# Fitting a helical minibinder to a thioesterase

The target is a thioesterase domain-containing protein from Minwuia, possibly a single domain of it.

Target sequence: MIRNEIRATPIFSDHMPIRVVEKANGRYVLETEFSDYHLNAAGSVHGGMLSAFLDCGLAGGGASAVDDGRGKYGVTMTMTVNFVREARPGLLRCEAVVIGGGRATKFVEAKLYDDGPGAVATASGAVRVIDL

Starting binder, 73 residues: MSLAEEARKIAKEIAEEAAELPDTPEGREAKEDTKEDLESLLKLLEEAEEDGDEERIKRAIQYLNMVAEIENN

Predicted starting complex, target first:
Amino acid sequence: MIRNEIRATPIFSDHMPIRVVEKANGRYVLETEFSDYHLNAAGSVHGGMLSAFLDCGLAGGGASAVDDGRGKYGVTMTMTVNFVREARPGLLRCEAVVIGGGRATKFVEAKLYDDGPGAVATASGAVRVIDL
Amino acid sequence: MSLAEEARKIAKEIAEEAAELPDTPEGREAKEDTKEDLESLLKLLEEAEEDGDEERIKRAIQYLNMVAEIENN
Repeated sequence: MIRNEIRATPIFSDHMPIRVVEKANGRYVLETEFSDYHLNAAGSVHGGMLSAFLDCGLAGGGASAVDDGRGKYGVTMTMTVNFVREARPGLLRCEAVVIGGGRATKFVEAKLYDDGPGAVATASGAVRVIDL
Repeated sequence: MSLAEEARKIAKEIAEEAAELPDTPEGREAKEDTKEDLESLLKLLEEAEEDGDEERIKRAIQYLNMVAEIENN
């Protein structure tokens, strides 16, 4: 039985490599590089790629809030995404913050930033946290 | 009805539905999970009211609706 290995690492390492740059106190910050591979027809980062990145922030943010020295895994149960403006390719940052919740469910908010002003997209969701 | 009153009404409805869950280990756990979620969201609502922050009140309503959706499915 392979415990603590249930991750989405292979699909992200092949298509959207993610680096965790902060993970503490309900705050979870990720970075990734979006290139021409990830663009929509208009030359902006595809909304589906932004949504996948936001989901990683929500799920990882929720799981990190209940880390008790054992592996935790976050499952996004519902997510609302607002696309605020077109996102430029390059280095993007996802900043997720746990807003509330109990032991099993975390309410998490995330914002995406490119190299321009303000967030390019936001998300909020409920994340179920399970033991691995 | 104010947004805060709407939020409290939704919370009350969720609590009433959770009270109908069966008296089994699983049902009792679900009731406790719901209670913790509601307590957290009601605290968030109180803080938003104290700050006069209508956007955070709307967000609390959104989270309450998410809880209702999860618990009813």

Nothing here was tested at the bench: all structures and binding effects are a model's predictions.

The binder lays two helices across the target's strands and an adjoining loop. On helix 2, E36 and S40 hold the loop at target R103 and G101, while D37, L41 and L44 cover T105, F107 and I99. On helix 3, R59, Q62 and Y63 make polar contacts with the strands, and M66, V67 and I70 add nonpolar ones. Each step makes replacements in the current lead, initially this design, and is compared with it.

## 1. D33E/E36T/L41G

Binder D33 grazes target R103 and A104, E36 forms a salt bridge with R103 and hydrogen-bonds to its backbone, and L41 rests against F107. What follows from changing all three?

Predicted affinity falls steeply, and the model cannot place the binder reliably. Threonine lacks the charge and glycine lacks a side chain, so either could be responsible.

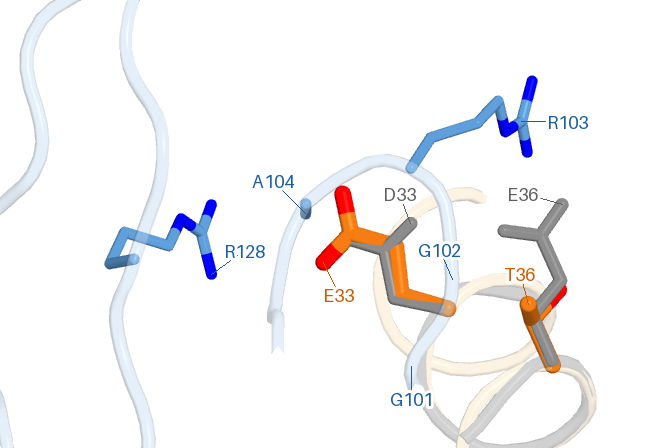
E36T and D33E near target R103, A104 and R128, overlaid on the earlier pose, with old side chains gray, new ones orange and target residues blue. The close-ups each come from a single predicted structure, whose polar contacts are dashed; some don't hold up in repeat predictions, and the text doesn't count them.

## 2. L41F

What if binder L41, which lies against target F107, becomes aromatic?

The result is a large fall in predicted affinity, with no dependable pose. Aromatic rings can pair well, but this larger, stiffer side chain may not fit its present surroundings.

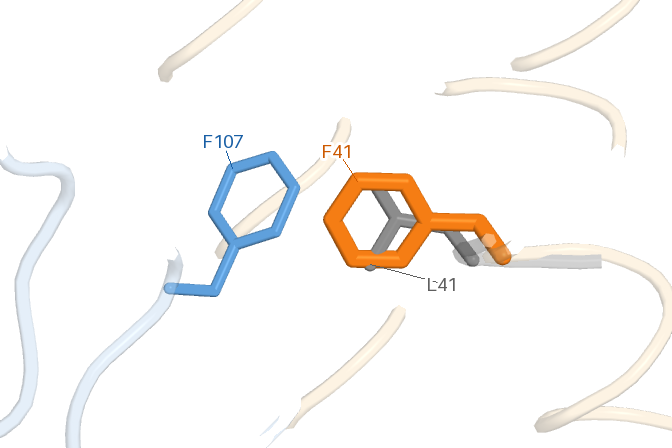
L41F beside target F107, overlaid on the earlier pose.

## 3. R59H/Q62N/V67M

Binder R59 pairs with target E109, Q62 hydrogen-bonds to T80 and S124, and V67 touches F107. How do two shorter polar residues and a longer nonpolar one fare?

Predicted affinity falls sharply and the placement becomes uncertain. Histidine and asparagine may fall short of their partners, or methionine may crowd F107.

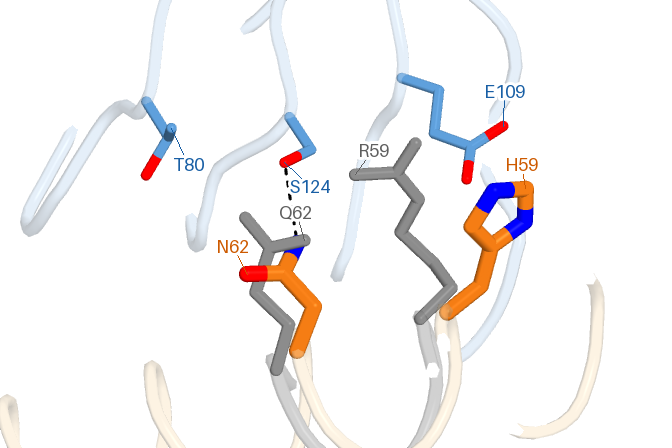
R59H and Q62N with target T80, E109 and S124.

## 4. R59M/V67L/I70N

Suppose binder R59, the partner of target E109, loses its charge, V67 grows beside F107, and I70 turns polar beside M77. Which way does the prediction move?

Predicted affinity falls a long way, leaving no clear binding mode. Losing a salt bridge and putting an amide on a nonpolar patch are both plausible costs.

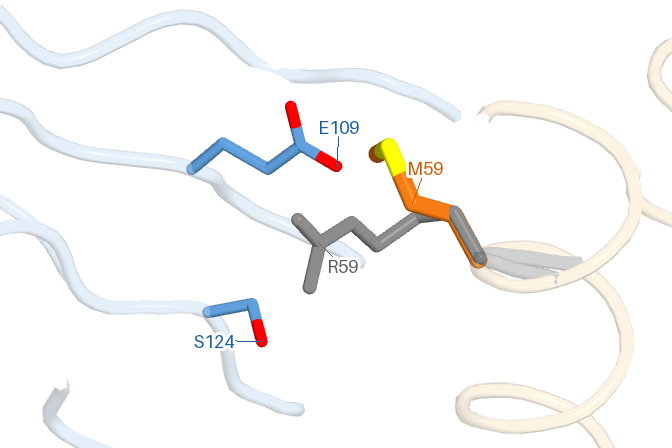
R59M near target E109 and S124, overlaid on the earlier pose.

## 5. L41M

Can flexible methionine stand in for binder L41 against target F107?

Predicted affinity falls, though less severely than with phenylalanine, and the pose is unreliable. Both replacements are hydrophobic, which suggests that shape matters here too.

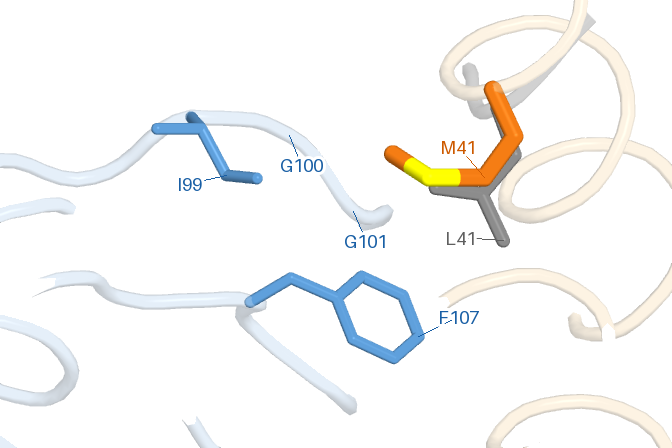
L41M with target I99, G100, G101 and F107.

## 6. L44Q

Binder L44 covers target I99. What does a polar residue of similar size do there?

It brings a large fall in predicted affinity and an unsettled pose. An amide probably gives up favorable contact with water without finding a hydrogen-bond partner on isoleucine's side chain.

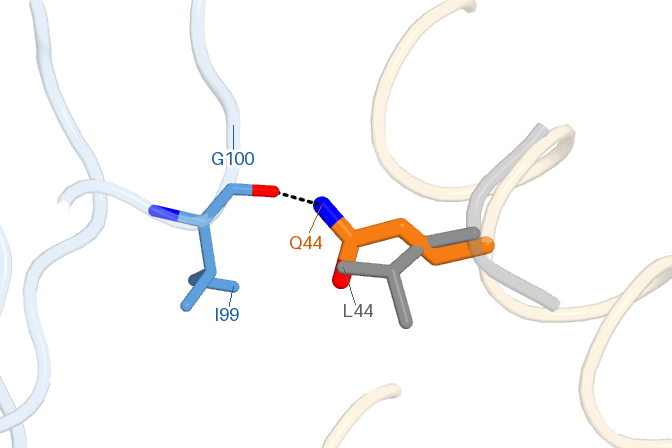
L44Q near target I99 and G100.

## 7. D33N

Binder D33 only brushes target R103 and A104. Does its charge matter?

Predicted affinity rises, and this variant becomes the current lead. N33 makes just a faint contact with A104, so no new bond explains the gain. A neutral residue may be cheaper to shield from water at the interface's edge.

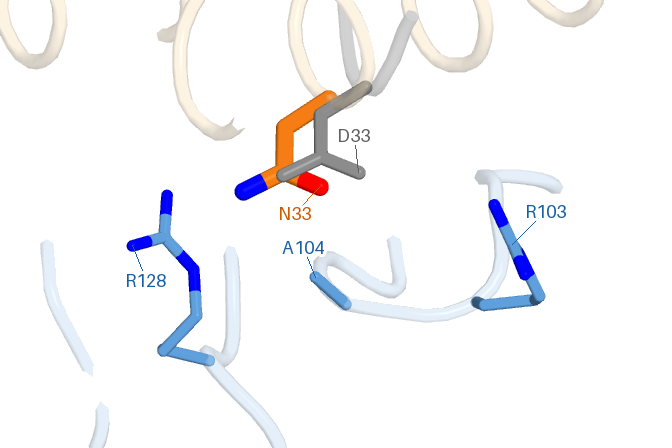
D33N with target R103, A104 and R128.

## 8. A30E/L41F/R56M

Binder A30 and R56 make no lasting target contact, while L41 meets F107. What happens when all three change in the lead carrying N33?

Predicted affinity falls heavily, with no trustworthy placement. Given step 2, phenylalanine is a suspect, though the replacements are not separated here.

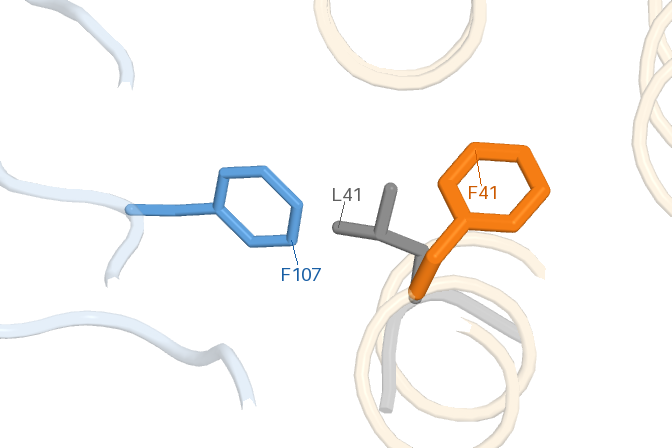
L41F next to target F107.

## 9. A30E

What does glutamate do on its own in place of binder A30, which stands clear of the target?

Predicted affinity holds about level, and the lead stays. E30 finds no steady partner either, so it seems unlikely to have caused the previous fall by itself.

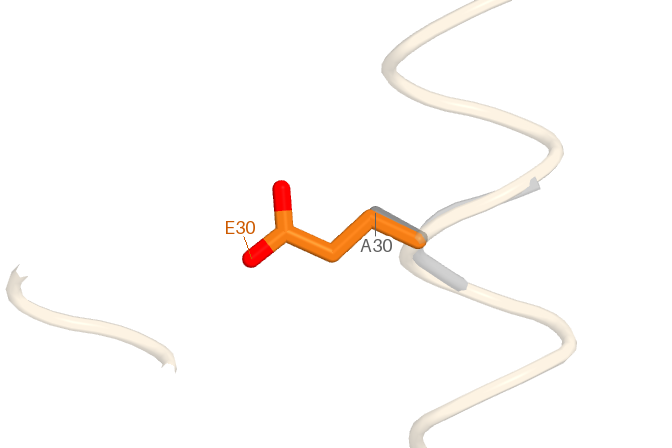
A30E, with no target residue close enough to draw.

## 10. L41F

With N33 present, how does phenylalanine alone fare in place of binder L41, the neighbor of target F107?

Once more predicted affinity falls far, and the pose is in doubt. N33 is evidently not enough to accommodate the ring.

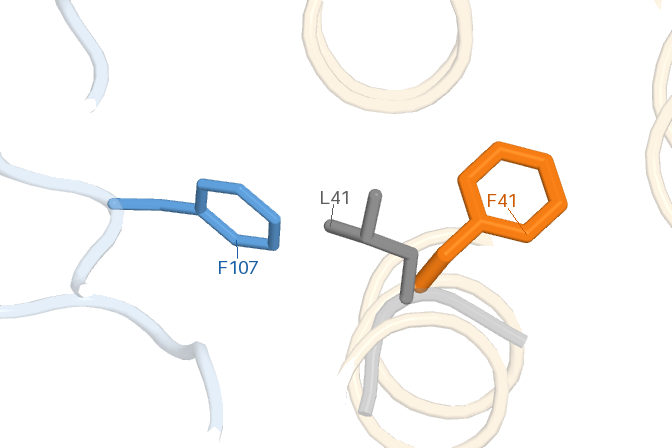
L41F and target F107.

## 11. A30E/L41F/A60I

Binder L41 touches target F107, whereas A30 and A60 have no steady target contacts. What does this combination do?

Predicted affinity rises, and all three replacements enter the current lead. F41 lies against target G100 and F107, and E30 forms a salt bridge with R128. Binder D37 gains a hydrogen bond to the G102 backbone, and M66 and I70 now reach F107. In exchange, D37 leaves T105 and L44 largely lets go of I99.

I60 makes no steady target contact, but it may adjust how the helices sit together, making room for a ring that failed in other settings. A60I is never tested alone, so the gain belongs to the combination.

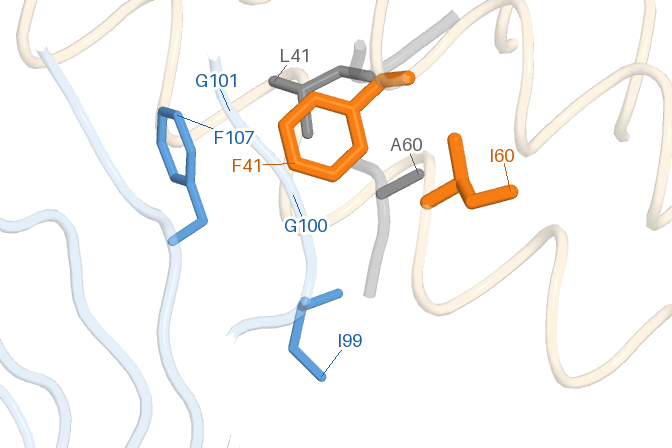
L41F and A60I with target I99, G100, G101 and F107.

## 12. E71M

Binder E71, on helix 3, has no persistent target contact. Does swapping it for methionine register?

A rise in predicted affinity makes this the current lead. M71 also stays off the target, so the contacts offer no explanation. An effect on the binder's own fold is possible.

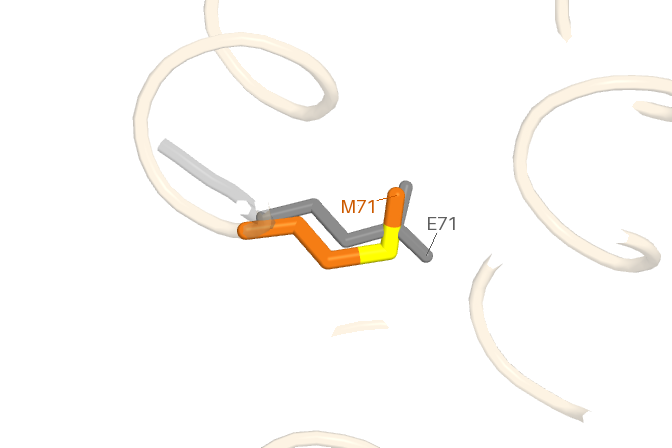
E71M, with no target residue near enough to show.

## 13. Y63K

Binder Y63 lies against target I99, F107 and E109, and hydrogen-bonds to E109. How does lysine, opposite in charge to that glutamate, compare?

Predicted affinity falls drastically, and no firm pose emerges. A possible salt bridge apparently cannot replace a ring that covers nonpolar surface while also offering a hydroxyl.

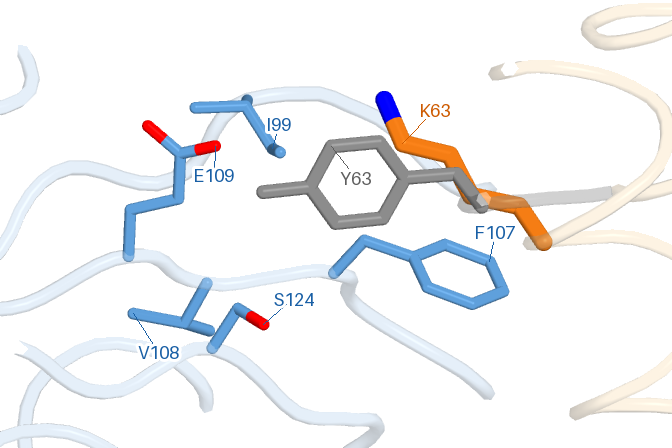
Y63K with target I99, F107, V108, E109 and S124.

## 14. E30K/N33Q/V67T

Binder E30 pairs with target R128, N33 skims A104 and R128, and V67 contacts F107. What comes of reversing the charge, lengthening the amide and adding a hydroxyl?

The model loses track of the pose as predicted affinity falls steeply. Lysine could repel R128 and threonine may suit F107 poorly, but their shares are unknown.

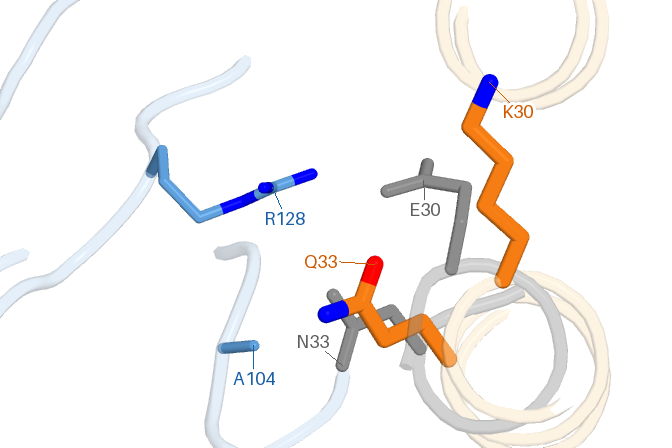
N33Q and E30K near target A104 and R128.

## 15. E36Q/L44Y/I70R

Binder E36 grips target R103, L44 now just grazes I99, and I70 nestles among M77, T105, F107 and A126. How are a neutral amide, a ring and a positive charge received in those places?

Predicted affinity falls by a wide margin, without a reliable pose. Glutamine forfeits the salt bridge, and arginine brings charge into a largely nonpolar patch near R128. Either might explain it, as might tyrosine's bulk.

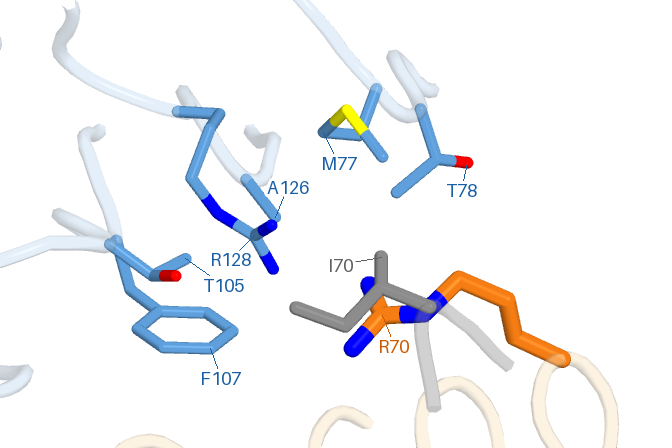
I70R among target M77, T78, T105, F107, A126 and R128, overlaid on the earlier pose.

## 16. S40N/Y63M/I70Q

Binder S40 hydrogen-bonds to the backbone of target G101, Y63 spans I99, F107 and E109, and I70 covers the patch by M77. What if all three are exchanged for other uncharged residues?

There is a large fall in predicted affinity, and the placement is doubtful. Asparagine may crowd the loop, methionine lacks tyrosine's ring and hydroxyl, and glutamine is polar. No single cause is isolated.

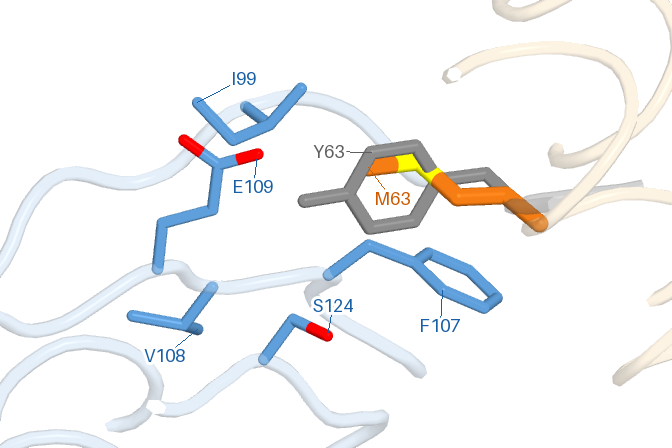
Y63M near target I99, F107, V108, E109 and S124, overlaid on the earlier pose.

## 17. E36A

Binder E36 engages both the side chain and the backbone of target R103. What happens when it alone is trimmed to alanine?

Predicted affinity falls sharply, and the binder has no well-defined position. Alanine favors helices but can make neither interaction, suggesting that glutamate anchors this loop. That also fits the falls in steps 1 and 15.

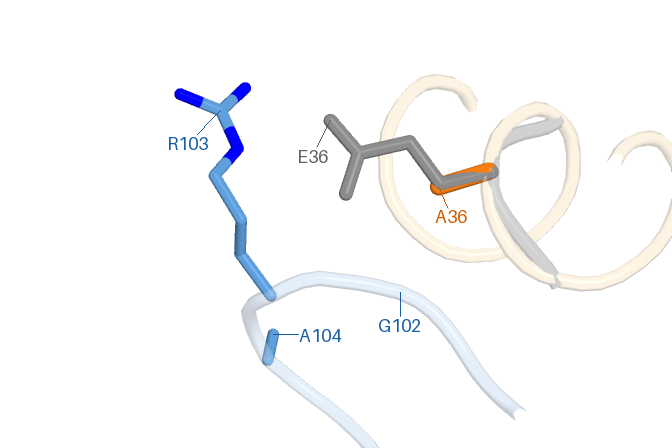
E36A beside target G102, R103 and A104, overlaid on the earlier pose.

## What this target asks of a binder

The best design comes from step 12 and carries A30E/D33N/L41F/A60I/E71M. Its predicted affinity is far above the start's, and its interface is modelled with confidence.

Final sequence: MSLAEEARKIAKEIAEEAAELPDTPEGREEKENTKEDLESFLKLLEEAEEDGDEERIKRIIQYLNMVAEIMNN

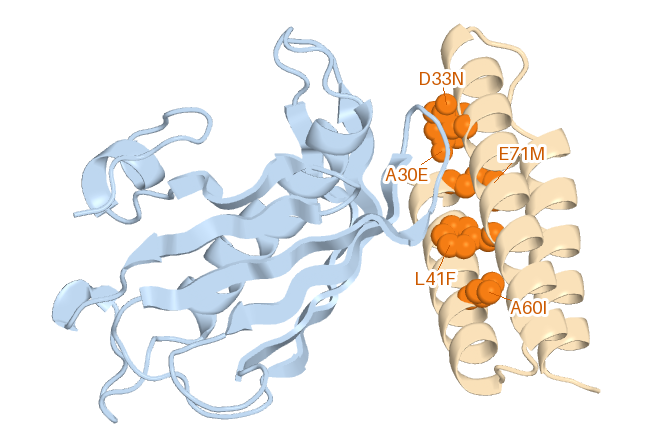
The final complex, with the target pale blue, the binder pale orange and side chains that differ from the start as orange spheres.

The predictions favor a nonpolar cover over target F107 and its neighbors: tyrosine at binder position 63, which also hydrogen-bonds to E109, with M66, V67 and I70 alongside. Phenylalanine at 41 is favored only together with E30 and I60; without that pair, leucine does better.

Around this core they favor polar anchors: binder E36 for target R103, S40 and D37 for the backbone of G101 and G102, and E30 for R128. Neutral N33 and M71 also help, for reasons the contacts leave open.

The predictions argue against removing the glutamate at binder 36, putting lysine at 63, or putting glutamine at 44 while it covers target I99. Polar residues at 67 and 70 also look unfavorable, though that evidence comes only from combined replacements.